Side-chain substitutions in a nanobody designed against a ChsH2 OB-fold protein

The target is a ChsH2 C-terminal OB-fold domain-containing protein from Chloroflexota, possibly represented here by a single domain: MTIKKIVSVDPSRFKLNEVNPDEFKLIGYTCNECDIFIFGPATNCQKCTNADVTPVDFSGDATLHSYTLIKVAPAGWIGATPYILAEAELSEGPHVLAEIIGVDFDDLSVGIPLKIAYVIHDSDKVATAVYKWQVSK

The starting binder is a nanobody (VHH) of 119 residues: QVQLAETGGGLVQPGGARTLSCAASESSIILPRVGWYRQAPGKPRELVAEINYGGVTKYGDSLKGRFTISRDNAANTVNLQMNNLAPEDTALYYCNAKTRKFGDRGEYWGQGTQVTVSS

Structure prediction before any mutation:
């Protein structure tokens, strides 16, 4: 009997906790020179090019910056169409694109609070955690 | 909206020590740069110490040897250890947090905590 391991859709951007699955994080870096935050992998600051960057686990809190309805899904999309693609601004500053779930398109407005979550895409070989946005409260 | 809370102030004897602590009201928010400032009556507010997320520190003139700033990113707190306090250290001590979002600049202040060094 083989138990499928749950893997991150992108370990360089979305870290899972091996012990507590409720402790997942979007990740990135901060620049020690100019103090901006960077979502995802970085060897250098995108603003000042300095290599002195420090890893960061982001809070997962954000606000809705922009959104659109996708009626024709790209190849490989797992899920219903239409779906809502959201650009969220993390409380730390970086913007993160992901599907927003659990809400009707007509109920969205720019500036509403969001929190990061994930769904499991289960296949015969692997179970993949894919980060998604949810409306907070 | 970030609110900062300072603790640890009070009355202390000359030569004594104090630790001030600063915490953000929203424990999940990450602040890139946090510092302590102080203001004595009739004087301008001055930098005491600041620290960024990566632990890089800066101190006000002549304070480095007596004062130490540190942060605990897991607890989301910033502490100021003050040693060998003297009457001239009497002031209202403020926690300050700076953020540099893409395209935005923000600065937040606490209400301050009084440290009084009796002669």
């Amino acid at each position: 009997m083989t138990i499928k391991k749950i893997v991150s859709v992108d370990p360089s951007r979305f870290k899972l906790n091996e012990v507590n699955p409720d402790e997942f994080k979007l990740i990135g870096y901060t620049c020690n020179e100019c103090d901006i935050f960077i979502f995802g992998p970085a060897t250098n600051c995108q603003k000042c090019t300095n290599a002195d960057v420090t890893p960061v686990d982001f809070s997962g809190d954000a606000t809705l910056h922009s959104y659109t309805l996708i009626k024709v899904a790209p190849a490989g999309w797992i899920g219903a169409t239409p779906y809502i693609l959201a650009e969220a601004e993390l409380s730390e500053g970086p913007h993160v694109l992901a599907e927003i779930i659990g809400v009707d398109f007509d109920d969205l407005s720019v500036g509403i609070p969001l929190k990061i979550a994930y769904v499991i895409h289960d296949s015969d070989k692997v179970a993949t955690a894919v980060y998604k946005w949810q409306v907070s409260k | 909206q970030v609110q900062l809370a300072e603790t640890g102030g009070g009355l202390v004897q000359p030569g004594g020590a104090r630790t001030l602590s600063c915490a953000a009201s929203e424990s999940s928010i990450i602040l890139p740069r946090v510092g302590w400032y102080r203001q004595a009556p009739g004087k301008p507010r001055e930098l005491v110490a600041e620290i960024n997320y990566g632990g890089v520190t800066k101190y006000g003139d002549s304070l480095k040897g007596r004062f130490t700033i540190s942060r605990d990113n897991a607890a989301n707190t910033v502490n100021l250890q003050m040693n060998n306090l003297a009457p001239e250290d009497t002031a209202l001590y403020y926690c300050n947090a700076k953020t540099r979002k893409f395209g935005d600049r923000g600065e937040y202040w606490g209400q301050g905590t009084q440290v009084t060094v009796s002669s």

Residues are numbered sequentially along each chain, without an antibody numbering scheme. All structures and outcomes below are computed predictions, untested by experiment.

The site combines target strand residues, including Thr30, Asp35, Phe37, Val56 and Asp61, with the loop residues Asn32 and Glu92. In the starting binder's first binding loop, CDR1, Ser28 hydrogen-bonds to Asp61, Ile30 rests against Phe37 and Glu92, Pro32 lies against Asp35 and Phe37, and Arg33 forms a salt bridge with Asp35. In CDR2, Asn52 and Val56 meet the target's Asn32, while Tyr53 covers the target's Thr30 and Val56.

Trial 1. The substitution is isoleucine 30 to phenylalanine, in CDR1, where the isoleucine touches the target's Phe37 and Glu92. Applied to the starting design, it disfavors predicted binding. The variant has no reliable placement on the target, so its contacts are unknown. Both side chains are hydrophobic, but a rigid ring may fit poorly in a space that suits a compact, branched chain.

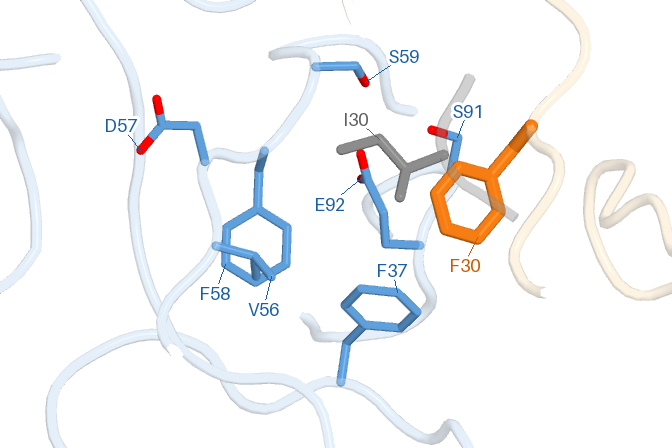
Isoleucine 30 to phenylalanine near the target's Phe37, Val56 and Glu92, with the old side chain in gray, the new one in orange and target residues in blue. Throughout, dashed lines are the polar contacts of just the one model drawn; only those that persist from model to model count as bonds in the text.

Trial 2. Tyrosine 53 to leucine alters the CDR2 residue lying over the target's Thr30 and Val56. The change seems to hurt predicted binding relative to the starting design, and the modelled complex becomes uncertain. Leucine lacks both the broad face and the polar tip of tyrosine, and either loss could matter.

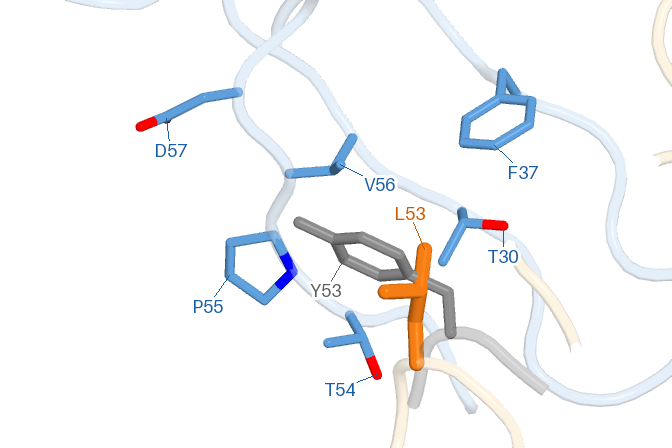
Tyrosine 53 to leucine, with the target's Thr30, Phe37 and Val56.

Trial 3. Tyrosine 53 to phenylalanine removes only the hydroxyl from the ring that meets the target's Thr30 and Val56. The takeaway is that predicted binding deteriorates, and the starting design is kept. Again no dependable binding arrangement emerges. A ring alone appears insufficient, although the hydroxyl makes no identified hydrogen bond that would explain its importance.

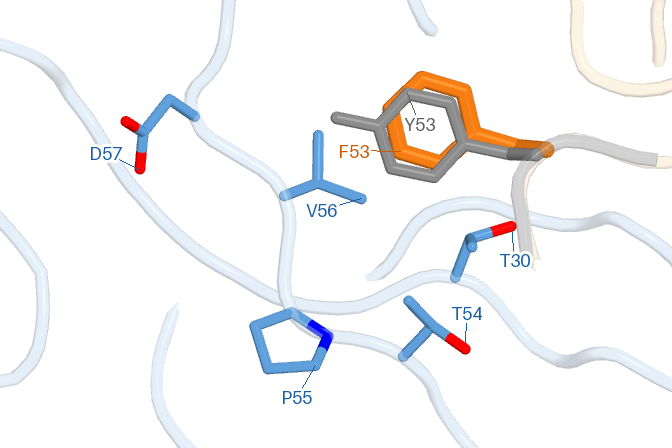
Tyrosine 53 to phenylalanine, with the target's Thr30, Thr54 and Val56.

Trial 4. Phenylalanine 102 to tyrosine adds a hydroxyl to a CDR3 residue that has no consistent contact with the target. Applied to the starting design, it favors predicted binding, and the variant becomes the best design so far. Tyr102 settles against the target's Gly93, while the binder's Arg33 gains a hydrogen bond to the backbone of the target's Asn32. Glycine leaves its backbone exposed, and a ring with a polar tip may suit that surface better than a wholly nonpolar one.

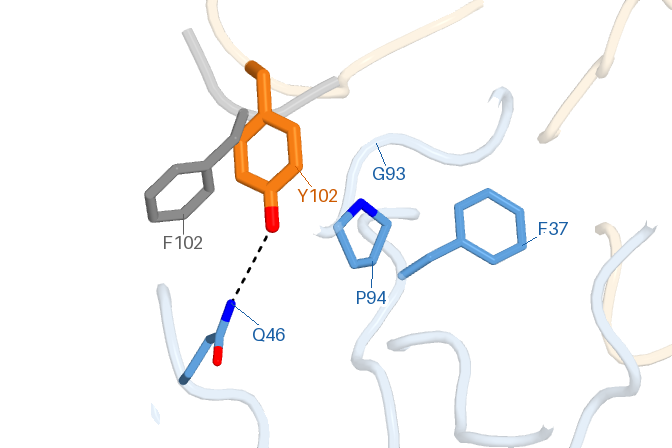
Phenylalanine 102 to tyrosine, with the target's Phe37, Gly93 and Pro94.

Trial 5. Asparagine 52 to threonine, in CDR2, replaces a residue that hydrogen-bonds to the target's Asn32. The change seems to help predicted binding and is carried forward with Tyr102. Threonine keeps the hydrogen bond and also fits closely against Asn32. Elsewhere, the binder's Arg33 gains a hydrogen bond to the backbone of the target's Glu33, and Tyr53 renews its contact with Thr30. A short, branched side chain probably presents its polar group with little freedom of movement while adding some packing surface.

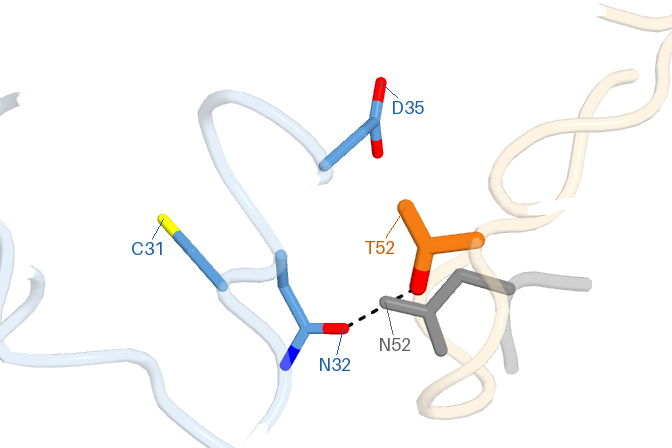
Asparagine 52 to threonine, with the target's Cys31, Asn32 and Asp35.

Trial 6. Tyrosine 53 to threonine shortens a side chain that now spans the target's Thr30, Phe37 and Val56. Here predicted binding deteriorates sharply against the best design so far, and the binder's position cannot be assigned with confidence. Threonine retains a hydroxyl but is probably too short to cover this patch.

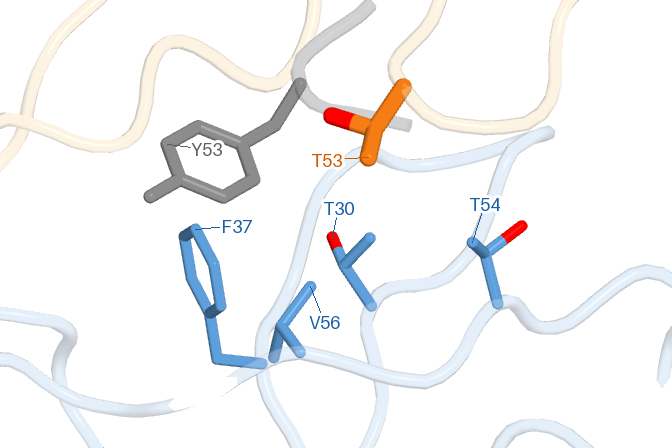
Tyrosine 53 to threonine, with the target's Thr30, Phe37 and Val56.

Trial 7. Glycine 54 to leucine introduces a side chain where CDR2 just grazes the target's Thr30, Asn32 and Thr54. Applied to the best design so far, it strongly disfavors predicted binding and leaves no trustworthy model of the complex. There may be no room for leucine, or the loop may need a backbone conformation that glycine adopts more easily.

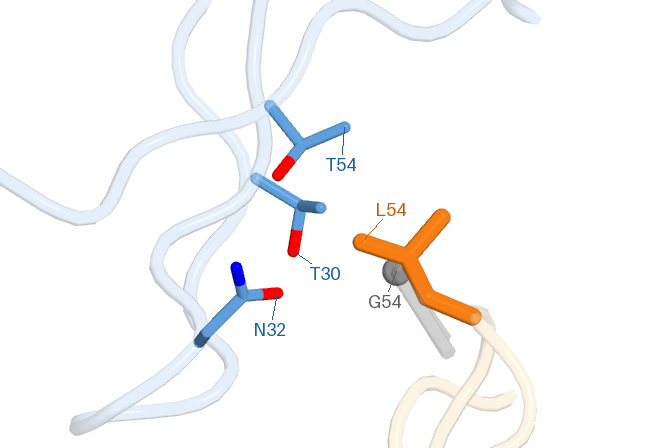
Glycine 54 to leucine, with the target's Thr30, Asn32 and Thr54.

Trial 8. Tyrosine 53 to leucine is tried again, now alongside Thr52 and Tyr102, with the tyrosine touching the target's Thr30, Phe37 and Val56. The change seems to hurt predicted binding, so tyrosine stays. This time the contacts are discernible: leucine reaches Thr30 and Val56 but misses Phe37, and the binder's Arg100 comes to lie against Asp35. Reduced coverage of the target's aromatic ring plausibly contributes to the loss.

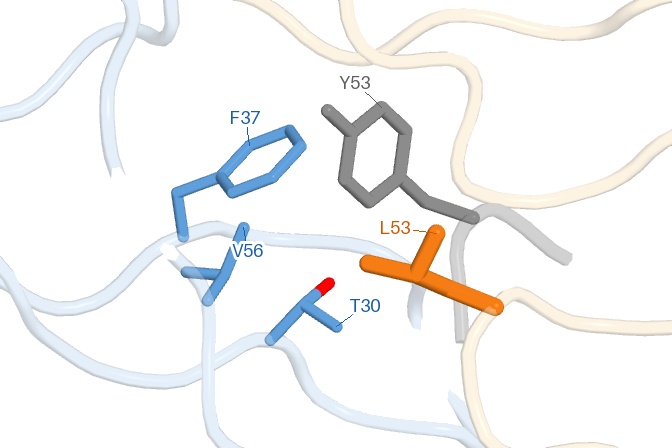
Tyrosine 53 to leucine in the binder carrying Thr52 and Tyr102, with the target's Thr30, Phe37 and Val56.

Trial 9. Arginine 100 to isoleucine exchanges a long, charged CDR3 side chain, without a stable target contact in the best design so far, for a compact hydrophobic one. The result is that predicted binding improves greatly, and Ile100 is retained with Thr52 and Tyr102. The isoleucine nestles against the target's Phe37 and Glu92. The binder's Lys98 gains a salt bridge with Asp35, and Tyr102 reaches Ala62 and Thr63, although Pro32 loses touch with Phe37. Covering Phe37 with a nonpolar group probably helps seat CDR3 as a whole.

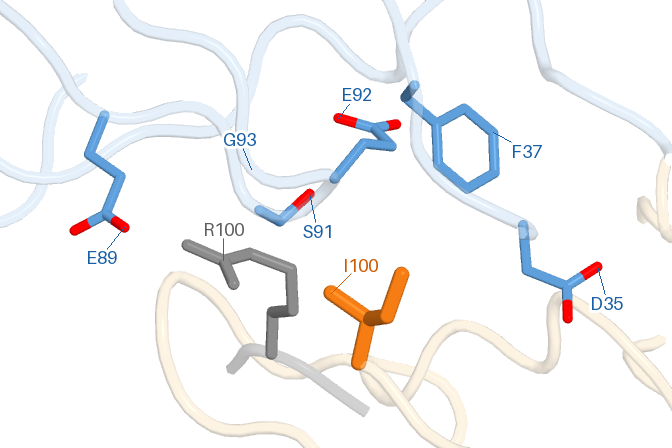
Arginine 100 to isoleucine, with the target's Asp35, Phe37 and Glu92.

Trial 10. Arginine 33 to asparagine alters a CDR1 residue that lies against the target's Asp35, forms a salt bridge with it, and hydrogen-bonds to the backbone of Asn32 and Glu33. Applied to the best design so far, it heavily disfavors predicted binding, and the binder finds no well-defined position. Asparagine is neutral and much shorter, so it probably cannot sustain this network.

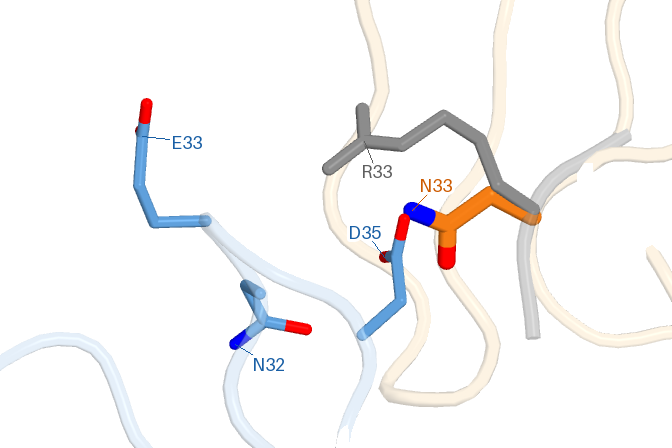
Arginine 33 to asparagine, laid onto the earlier design's pose, with the target's Asn32, Glu33 and Asp35.

Trial 11. Arginine 33 to glutamine offers a longer amide in place of the same links to the target's Asn32, Glu33 and Asp35. The change seems to hurt predicted binding severely, again without a reliable complex, and arginine is kept. Since neither amide serves, the position likely depends on some combination of arginine's positive charge, reach and hydrogen-bond donors.

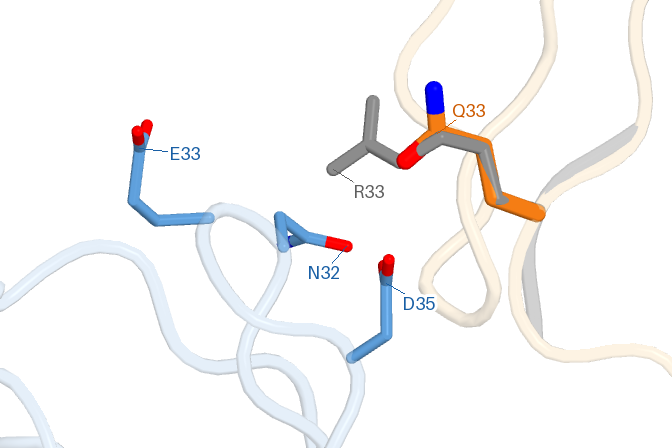
Arginine 33 to glutamine, laid onto the earlier design's pose, with the target's Asn32, Glu33 and Asp35.

Trial 12. Isoleucine 30 to lysine places a positive charge where the binder touches the target's Phe37 and Glu92. Compared with the best design so far, predicted binding deteriorates steeply. Yet lysine keeps those contacts, touches the target's Val56, hydrogen-bonds to the backbone of Asp57 and forms a salt bridge with Glu92. The binder's Pro32 regains Phe37, while Lys98 loses its salt bridge with Asp35. That loss and the cost of stripping water from a charged group may outweigh the additions. Together with the phenylalanine variant, this suggests a preference for a compact aliphatic side chain.

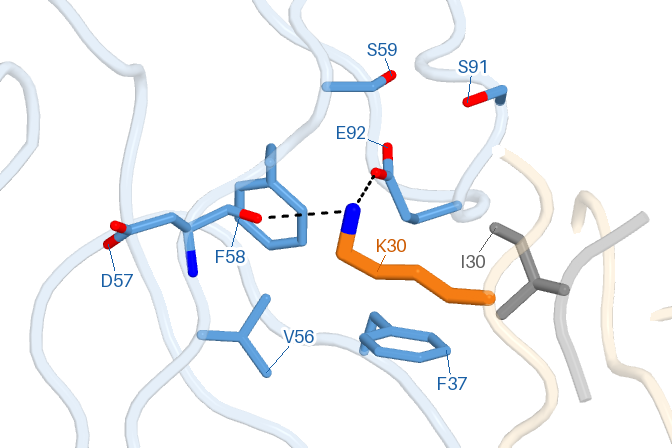
Isoleucine 30 to lysine, with the target's Phe37, Val56, Asp57 and Glu92.

Trial 13. Proline 32 to lysine changes a CDR1 residue resting against the target's Asp35. Applied to the best design so far, it is roughly binding-neutral in the prediction and is not adopted. Lysine lies against Phe37 and forms no salt bridge with Asp35. The binder's Ile30 gains contact with Ser91, while Ile100 loses Phe37 and Tyr102 loses Glu89. These gains and losses appear to cancel.

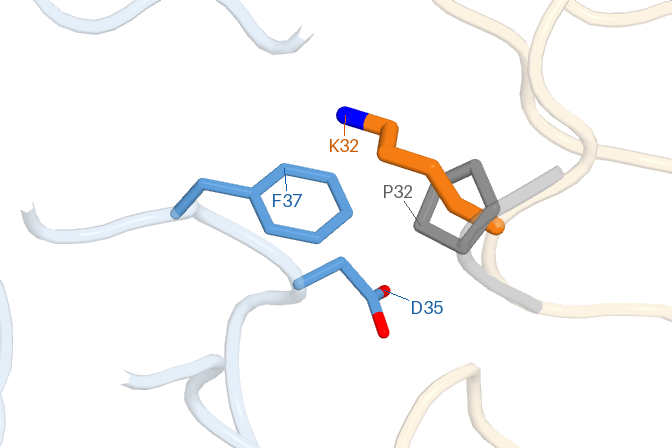
Proline 32 to lysine, with the target's Asp35 and Phe37.

Trial 14. Tyrosine 53 to tryptophan enlarges the ring that spans the target's Thr30, Phe37 and Val56. The change seems to do little to predicted binding, and tyrosine remains. Tryptophan touches Thr30 and Phe37 but not Val56. Like tyrosine, and unlike leucine, threonine or phenylalanine, it combines an aromatic surface with a polar group. That pairing may be what the position prefers, though phenylalanine was tried only in the starting design.

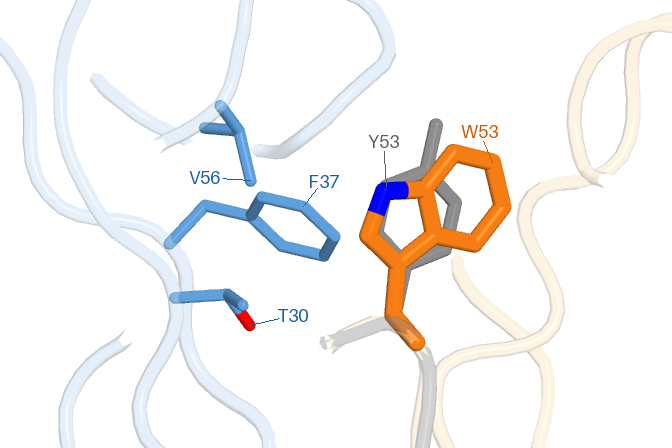
Tyrosine 53 to tryptophan, with the target's Thr30, Phe37 and Val56.

Trial 15. Threonine 52 to glutamine lengthens the CDR2 residue that sits against the target's Asn32 and hydrogen-bonds to it. The takeaway is that predicted binding deteriorates markedly, with no convincing placement of the binder, so threonine is kept. Because the shorter asparagine is accommodated here, glutamine's length is a likelier problem than its amide chemistry.

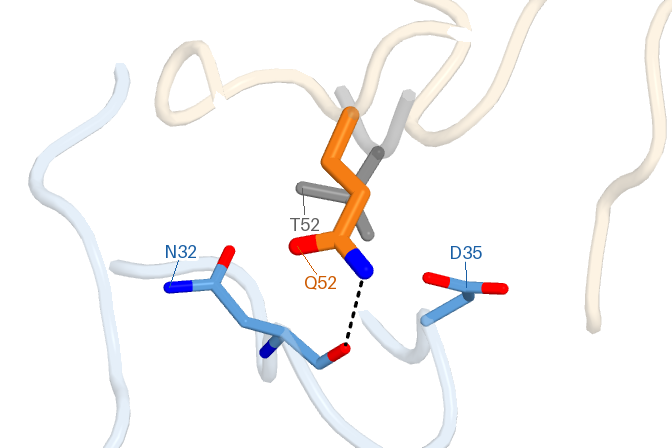
Threonine 52 to glutamine, with the target's Asn32 and Asp35.

The best design overall comes from trial 9 and combines asparagine 52 to threonine, arginine 100 to isoleucine and phenylalanine 102 to tyrosine: QVQLAETGGGLVQPGGARTLSCAASESSIILPRVGWYRQAPGKPRELVAEITYGGVTKYGDSLKGRFTISRDNAANTVNLQMNNLAPEDTALYYCNAKTIKYGDRGEYWGQGTQVTVSS

Its predicted binding is far better than that of the starting design, and its interface is modelled with confidence. CDR3 now engages the target broadly. Tyr102 lies against the target's Ala62, Thr63, Glu89, Leu90 and Ser91 and shares a backbone hydrogen bond with Ser91, while the backbone of the binder's Gly103 hydrogen-bonds to Glu89.

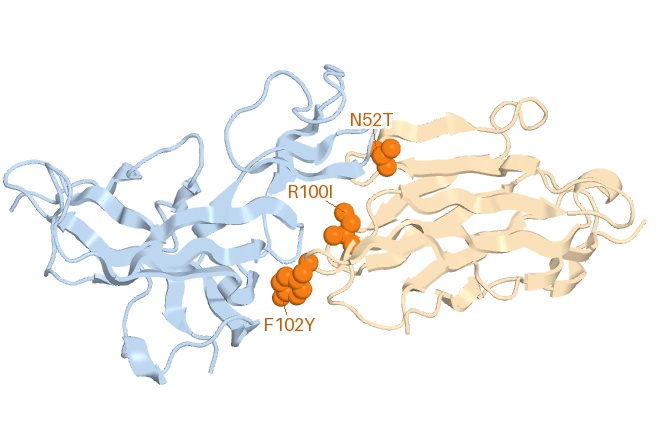
The whole final complex, with the target in pale blue, the binder in pale orange and the side chains that differ from the start as orange spheres.

The predictions favor a binder that surrounds the target's Phe37 with compact hydrophobic side chains at positions 30 and 100 and with tyrosine at 53, where tryptophan does about as well. They favor arginine at 33, bridging the target's Asp35 and the adjacent loop backbone, with the binder's Lys98 also paired to Asp35. A short polar residue at 52, preferably threonine, suits the target's Asn32, and tyrosine at 102 suits the surface around Ser91. Position 32 tolerates either proline or lysine. The substitutions they disfavor are neutral amides at 33, phenylalanine or lysine at 30, glutamine at 52, leucine in place of Gly54, and smaller or wholly nonpolar residues at 53. An added salt bridge, as lysine at 30 shows, does not by itself ensure better predicted binding.